A tryptophan on a helix marks this site on the target, an ABM domain-containing protein from Candidatus Saccharibacteria bacterium. The site stretches from there across a loop to neighbouring strands, and the binder is a nanobody. All structures and binding effects here are computed, and only experiments could confirm them.

Target sequence: MYRYIWKIKLKGGVTEQDLVDHWRESSTVLQEYPGALGTHLHRTRGEENSYFAVAEWESQAARDAMAEDVNAGVSDRSKRWLKFAKNDDFGLVDPRFAGEEIGVVLPKNQK

Starting nanobody: DVQLQASGGGSVQAGGSLRLSCVASQNVSKFLKTGWYRQVPGSQRERVALILAQEPDYAGSVEGRFTISRDNAKNSIYLQMNNLKPEDSAVYYCRADGDFSYWGQGTQVTVSS

Structure prediction before any mutation:
């Protein structure tokens, strides 16, 4: 499990719903890449107009393959995603953390 | 870990030109985003011009006046700023996004009327 975490603080005039709609469309494209395991958008506690997302991947290699395709910008999928990524109309995107899970502890008796 | 060094700022009259340079400690040509942001005191940093997945992307306020370019052999990113206006006055920061965002220290641009 590899996780990638980024933050955004919204520009004035951008609503939470505007962010959610945009994020849903752009993230849906990224979920088409092999090894994507979903993404979760959150309100940041204690900070107005602040949000963070946690993207999950089967491995670092899976995310790196997606990033390599997107950065090259030549596949049909990468071009669809880049239409959503070319505009900072929502606010400043700030990547904060990325890492591979090296251990897991689960509740006992969990199904 | 990417270190970025920005330079080329200064004072010019309105209508003048400046060229900003940013030298990276390594090759950033495959990064998703490389380019320039600016900040005035009390505001969030804002996009000026980026190379986003190998394609230029400009803020509307600088369209037709600014040109971003990259010299991969010199690990350098440039911003040619023409027809400068007083509202372009800010600290200009270069940025490179690999897995994380890396920022230069900034260079001041001051445009007087």
């Amino acid at each position: 499990m590899y996780r990638y975490i980024w933050k955004i603080k919204l520009k004035g005039g951008v609503t939470e719903q505007d962010l959610v709609d945009h994020w849903r469309e752009s993230s849906t494209v990224l979920q088409e890449y092999p090894g994507a395991l979903g993404t979760h958008l959150h309100r940041t506690r204690g900070e107005e107009n602040s949000y963070f997302a946690v993207a999950e991947w089967e491995s670092q290699a899976a995310r790196d393959a997606m990033a390599e395709d997107v950065n090259a910008g030549v596949s049909d999928r990468s071009k669809r995603w880049l239409k959503f990524a070319k505009n900072d109309d929502f606010g400043l995107v700030d990547p904060r953390f990325a890492g591979e899970e090296i251990g897991v502890v689960l509740p006992k008796n969990q199904k | 870990d990417v270190q970025l060094q920005a330079s080329g700022g200064g004072s010019v009259q309105a209508g003048g030109s400046l060229r900003l340079s940013c030298v990276a400690s390594q090759n950033v040509s495959k990064f998703l985003k490389t380019g320039w942001y600016r900040q005035v005191p009390g505001s969030q940093r804002e996009r000026v011009a980026l190379i986003l997945a190998q394609e230029p992307d400009y803020a509307g306020s600088v369209e037709g006046r600014f040109t971003i370019s990259r010299d991969n052999a010199k690990n350098s990113i440039y911003l040619q700023m023409n027809n400068l206006k007083p509202e372009d006055s800010a600290v200009y920061y270069c940025r490179a996004d690999g897995d994380f965002s890396y920022w230069g220290q900034g260079t001041q641009v001051t445009v007087s009327s």

Numbering runs sequentially along each chain, with no antibody scheme. Mutations are always in the nanobody, and the residues they contact belong to the target. Each variant is built from the best design so far and compared with it.

The first variant is L32I+K33E, in CDR1. Leu32 rests against target Asn71 and Trp81, and Lys33 forms a salt bridge with target Asp88. The predicted effect is negative. Ile32 shifts toward Met66, Ala67 and Val70 while keeping Trp81. Glu33 has no steady partner, and nanobody Tyr37 loses its hydrogen bond to Asp88, so weaker attachment to that loop may contribute.

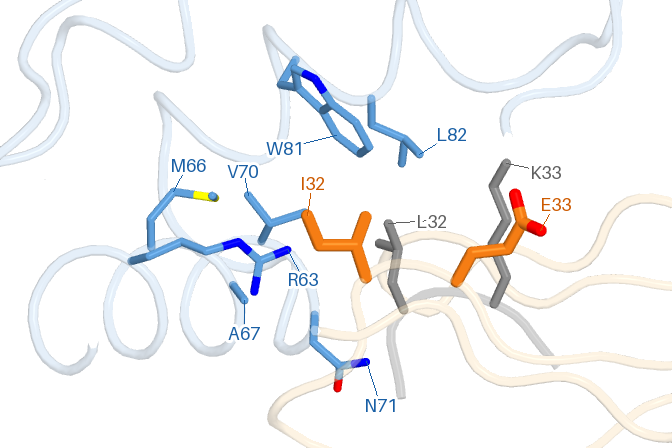
L32I+K33E near target Val70, Asn71 and Trp81, with old side chains gray, new ones orange and target residues blue. Only one of the repeated predictions is pictured each time, with dashes for its possible hydrogen bonds; some don't hold up in repeat predictions, and the text doesn't count them.

R95N+G98V alters CDR3, where Arg95 hydrogen-bonds to the backbone of target Val93 and Gly98 grazes Tyr4. Predicted binding is greatly reduced, and no reliable complex emerges. Asparagine may be too short to reach Val93, or valine may restrict a loop that needs glycine's flexibility.

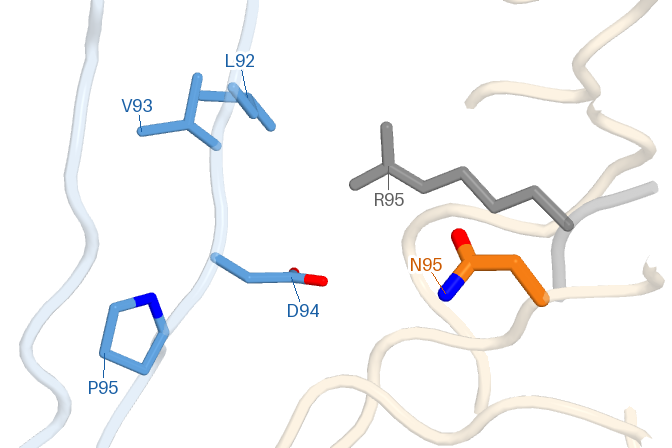
R95N beside target Val93 and Pro95.

L32I+D97M changes the leucine on target Asn71 and Trp81 and an aspartate with no lasting contact. Predicted affinity rises sharply. Ile32 adds Val70 to its neighbours, and Met97 lies against target Pro95. Covering the proline ring with a nonpolar chain plausibly helps, though neither mutation is tested alone. Both are carried forward.

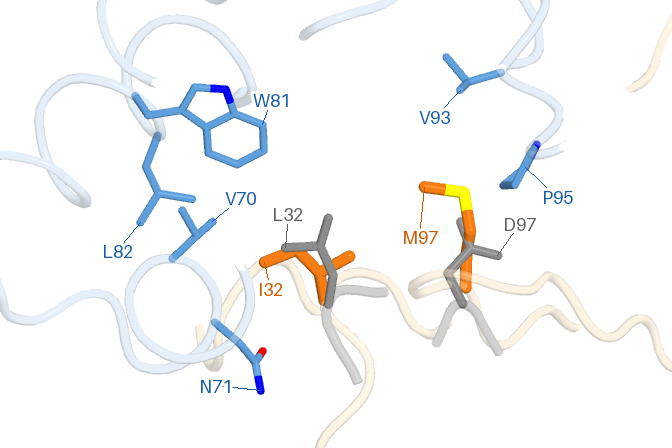
L32I+D97M with target Val70, Trp81 and Pro95.

In CDR2, Q54R+D57Y replaces a glutamine hydrogen-bonded to target Asn71 and an aspartate lying against Lys86. This variant is less likely to bind, by the model. Arg54 bonds to the backbone of Ala72 instead, Tyr57 stays on Lys86, and nanobody Ile32 slips off Asn71. Loosening the hold on Asn71, or removing an acid beside a lysine, could explain it.

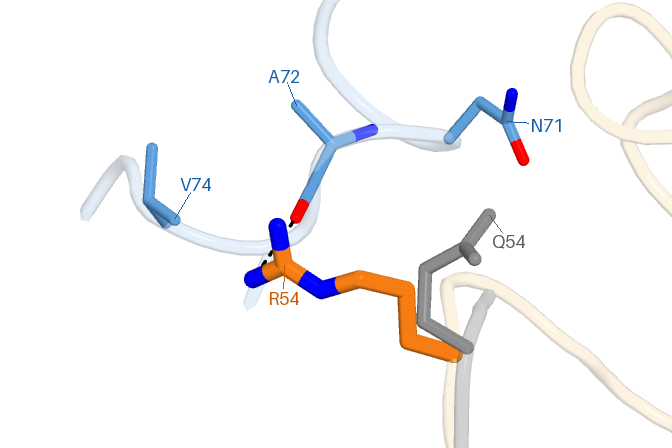
Q54R near target Asn71 and Ala72.

I32L+D99L restores the leucine where Ile32 touches target Val70, Asn71 and Trp81. It also removes Asp99, which pairs with target Arg63 but sits near the like charge of Asp64. Predicted binding is improved. Leu32 keeps Asn71 and Trp81, while Leu99 contacts Tyr4 and Ala98 and makes a backbone hydrogen bond to Tyr4. Nanobody Phe100 also settles along Pro95 to Phe97. Nonpolar contact seems to suit this spot better than a charge among mixed charges. This becomes the best design so far.

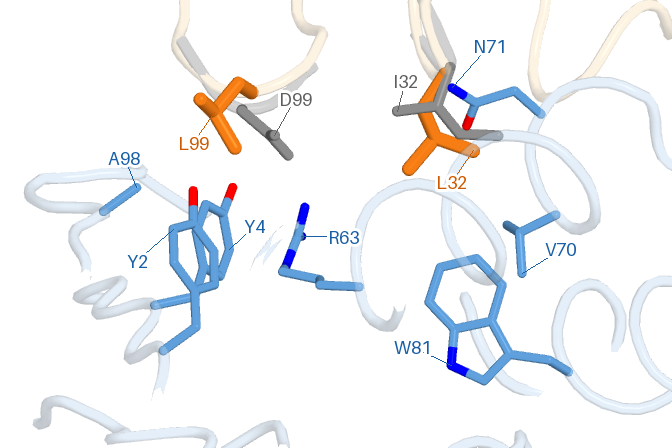
I32L+D99L with target Trp81, Tyr4, Arg63 and Ala98.

F100M+S101F exchanges the ring lying along target Pro95, Arg96, Phe97 and Ala98, and a serine that only brushes Pro95. The predicted effect is strongly negative, with no dependable placement of the nanobody. Methionine may not match the ring's broad, flat surface, and added bulk next door could also interfere.

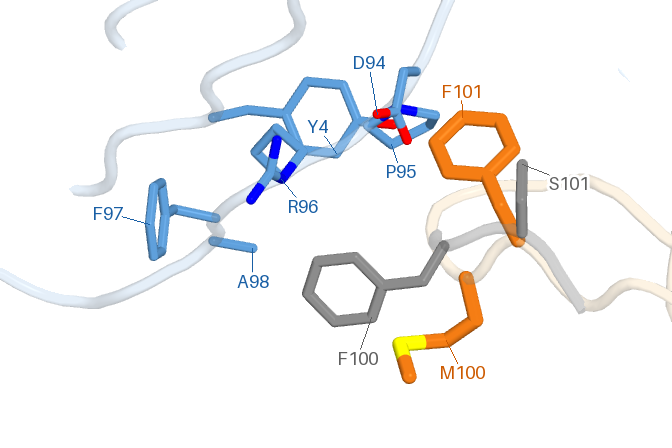
F100M+S101F laid onto the earlier design's pose, along target Pro95 to Ala98.

L32I+K33E returns, now alongside Met97 and Leu99. As before, Leu32 touches target Asn71 and Trp81, and Lys33 pairs with Asp88. Predicted binding is essentially unchanged, and the variant is not kept. The salt bridge goes again, but Ile32 now holds Asn71, and nanobody Ser29 and Gln54 gain hydrogen bonds to it, perhaps compensating. The same mutations can fare differently in a different background.

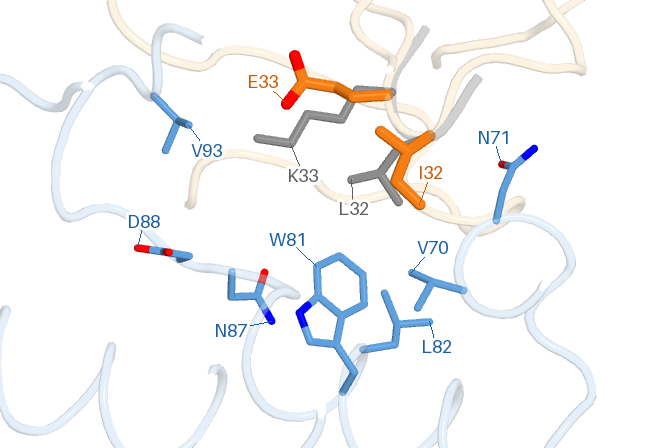
L32I+K33E with target Asn71, Trp81 and Asp88.

D57P+R95K changes an aspartate now skimming target Asn87 and the arginine bonded to the Val93 backbone. The pair is expected to reduce affinity severely, and no convincing binding mode is found. Lysine keeps the charge but lacks arginine's reach and hydrogen-bonding geometry, while proline may distort CDR2.

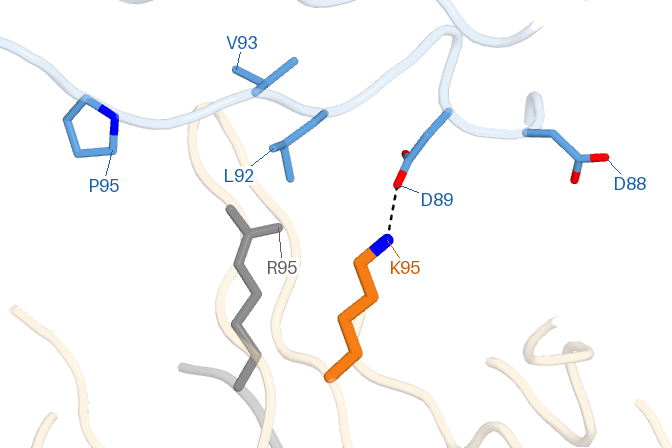
R95K near target Asp88, Leu92 and Val93.

K33E+L99V replaces the lysine paired with target Asp88 and the leucine on Tyr4 and Ala98. It is expected to enhance affinity. Glu33 has no stable contact, Val99 keeps both the packing and the backbone bond to Tyr4, and nanobody Glu55 gains Leu82. Valine's preference for extended backbones may suit pairing with a strand, although the contacts do not clearly explain the gain. Both mutations are carried forward.

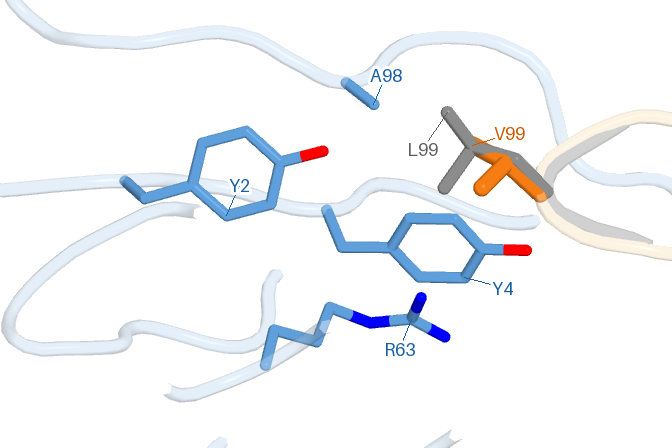
L99V beside target Tyr4 and Ala98.

In D57L+S101F, the outgoing aspartate lies against target Lys86 and bonds to the Asn87 backbone, while the serine hardly reaches Pro95. Predicted affinity falls steeply. Phe101 spreads over Val93, Asp94 and Pro95, but Leu57 keeps only Lys86. The added surface apparently cannot offset the lost hydrogen bond, or carries a cost of its own.

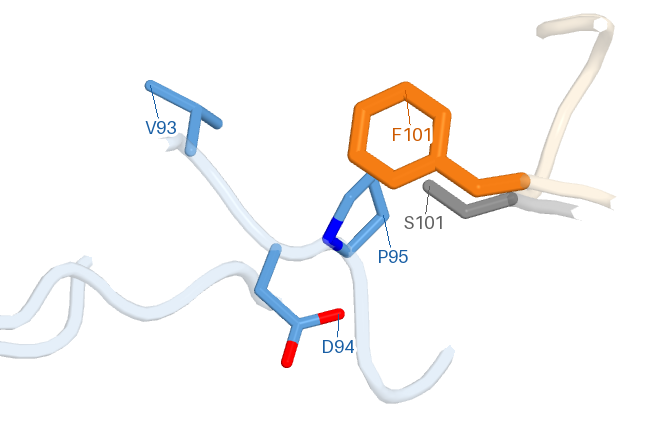
S101F against target Val93, Asp94 and Pro95.

L32F+V99A enlarges the residue on target Asn71 and Trp81 and shrinks the one on Tyr4. Predicted binding is much reduced. Phe32 meets Val70, Trp81 and Leu82, while nanobody Leu52 and Gln54 lose contacts nearby, suggesting crowding. Ala99 is left with glancing contact and no bond to Tyr4.

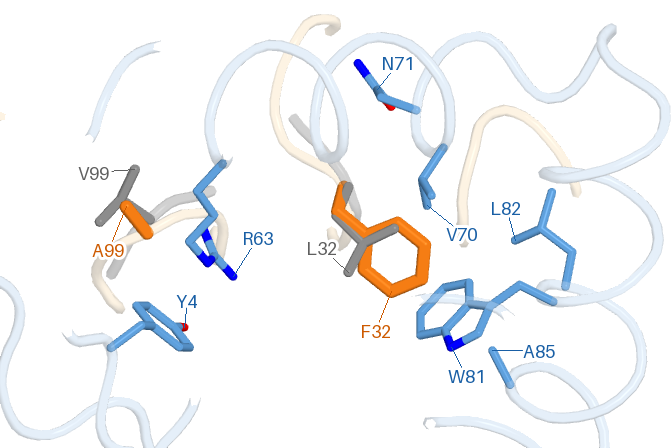
L32F+V99A with target Trp81, Leu82 and Tyr4.

Y58D+F100R puts charges in place of a tyrosine that grazes target Asn87 and the phenylalanine along Pro95 to Ala98. By the model, this variant is far less likely to bind, and its position is uncertain. Arginine probably fits poorly on a largely nonpolar stretch that already includes Arg96, though Asp58 may share the blame.

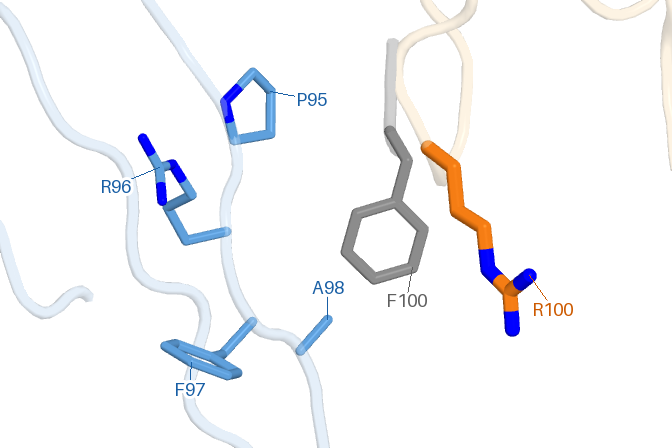
F100R laid onto the earlier design's pose, along target Pro95 to Ala98.

R95M+S101H changes the arginine bonded to target Val93 and the serine at the edge of Pro95. The predicted effect is heavily negative, without a trustworthy complex. Methionine's side chain cannot donate that hydrogen bond. All the Arg95 replacements point the same way, though each comes with a second mutation.

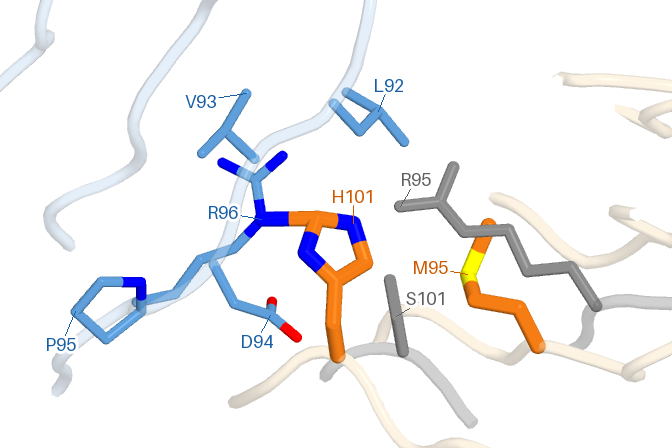
R95M+S101H near target Val93, Asp94 and Pro95.

L52V+G98I shortens the leucine against target Leu82 and Ala85 and adds a side chain to the glycine near Tyr4. Predicted affinity falls a long way. Val52 scarcely reaches Leu82, Ile98 gains no real contact, and nanobody Phe100 comes off Pro95. A gap at the helix and strain in CDR3 are both plausible.

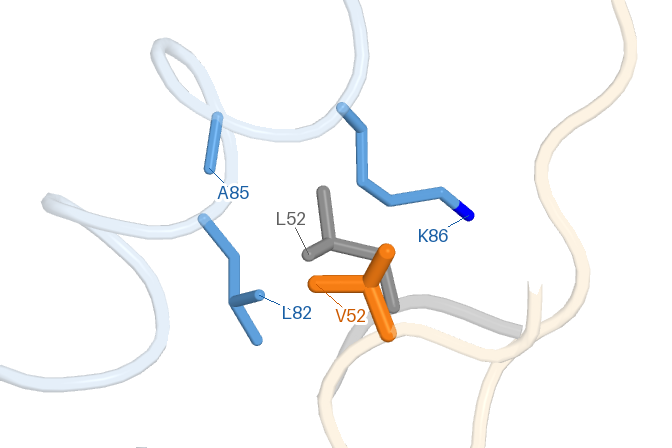
L52V facing target Leu82 and Ala85.

E55Y+Y58D replaces the glutamate resting on target Leu82 and the tyrosine near Asn87. Predicted binding is markedly reduced. Tyr55 keeps Leu82 and adds a bond to the Gly73 backbone, while Asp58 has no steady partner. These contacts do little to explain the drop; Tyr58 may support the nanobody's own structure.

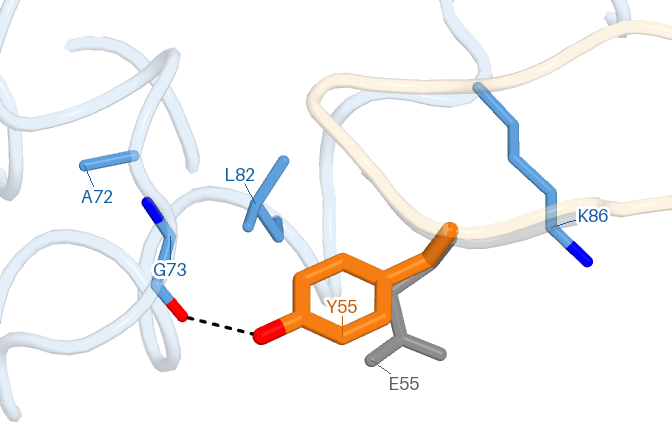
E55Y near target Gly73 and Leu82.

V99F+S101G alters the valine on target Tyr4 and the serine beside Pro95. The pair is expected to reduce affinity substantially. Phe99 retains the backbone bond, but its ring lies on Tyr2 and Ala98 instead of Tyr4. Gly101 still barely meets Pro95. The ring may be too large, or glycine may loosen the loop.

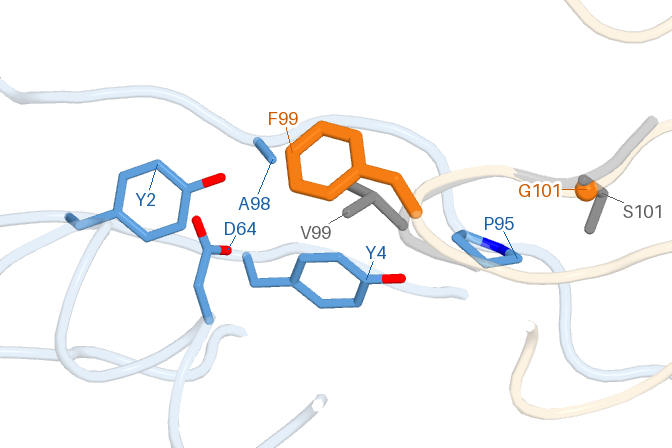
V99F+S101G with target Tyr2, Tyr4, Pro95 and Ala98.

E33Q+V99D changes a glutamate without a steady partner and the valine on target Tyr4. Predicted affinity falls sharply. Gln33 also finds no partner. Asp99 bonds to Tyr2 and pairs with Arg63, but leaves Tyr4 and sits near Asp64, making it the likelier cause.

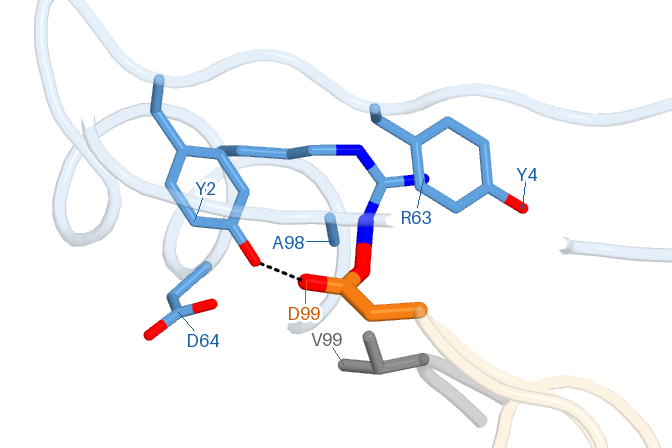
V99D among target Tyr2, Tyr4, Arg63 and Asp64.

Q54N+Y58G trims the glutamine that bonds to the target Asn71 backbone and touches Ala72, along with the tyrosine by Asn87. The model makes this variant much less likely to bind. Asn54 bonds to Asn71 through its own backbone and touches Gly73, and Gly58 has no stable contact. Nanobody Leu52, Ala53 and Glu55 all lose Leu82, suggesting that CDR2 has shifted.

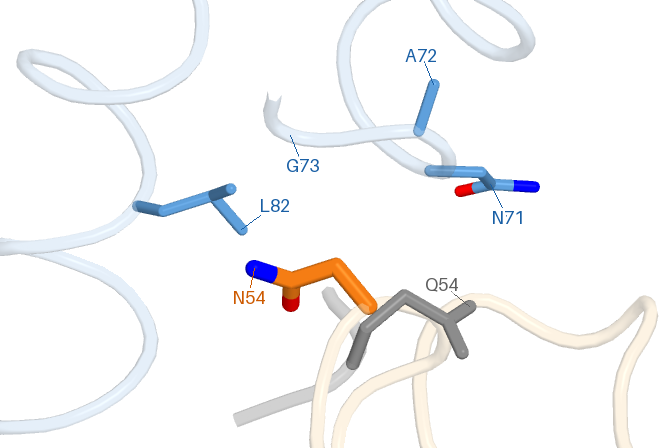
Q54N with target Asn71, Ala72 and Gly73.

Y58D+S101N changes two residues that only brush the target, at Asn87 and Pro95 respectively. The predicted effect is strongly negative, and no reliable complex forms. Such light contacts do not account for it, so one or both residues may help shape the binding loops.

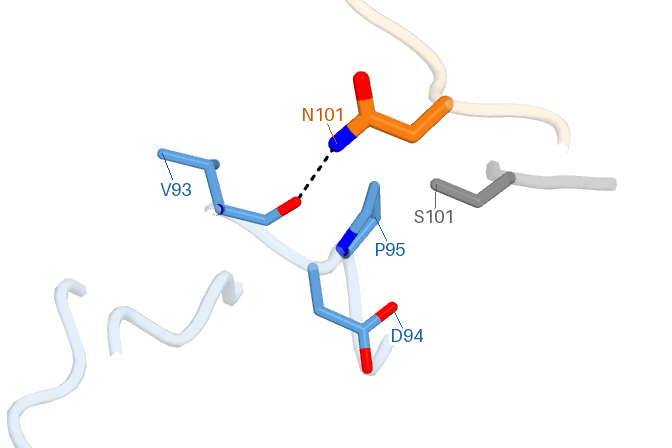
S101N near target Val93, Asp94 and Pro95.

The best design overall comes from the K33E+L99V variant. Relative to the start it carries K33E+D97M+D99V, with greatly improved predicted binding and a confidently modelled interface.

Final nanobody: DVQLQASGGGSVQAGGSLRLSCVASQNVSKFLETGWYRQVPGSQRERVALILAQEPDYAGSVEGRFTISRDNAKNSIYLQMNNLKPEDSAVYYCRAMGVFSYWGQGTQVTVSS

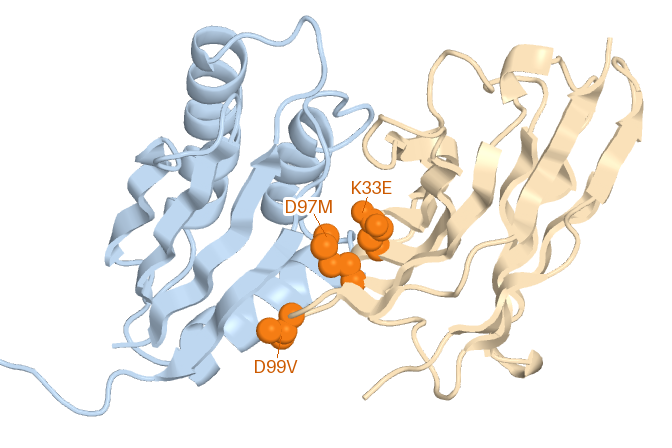
The final complex, with the target pale blue, the nanobody pale orange and side chains that differ from the start as orange spheres.

The predictions favor a nanobody that covers the target's strands with nonpolar CDR3 side chains: methionine at 97 on Pro95, a medium branched residue such as valine at 99 on Tyr4, and phenylalanine at 100 along Pro95 to Ala98. Arginine at 95 supplies a hydrogen bond to the Val93 backbone. On the helical side, they favor leucine or isoleucine at 32 against Trp81, leucine at 52 against Leu82 and Ala85, and glutamine at 54 for Asn71. Aspartate at 57 suits Lys86 and Asn87, and nanobody framework residues Tyr37, Arg47 and Trp103 hold the loop from Asn87 to Leu92. The salt bridge from position 33 to Asp88 appears dispensable.

The predictions argue against charge at nanobody positions 99 and 100, aromatic bulk at 32 or 99, and shorter side chains at 52 or 54. Nanobody Tyr58, Gly98 and Ser101 also seem best left alone despite their light contact, since every variant changing them is predicted to bind far more weakly. Because all mutations come in pairs, these preferences at single positions remain inferences.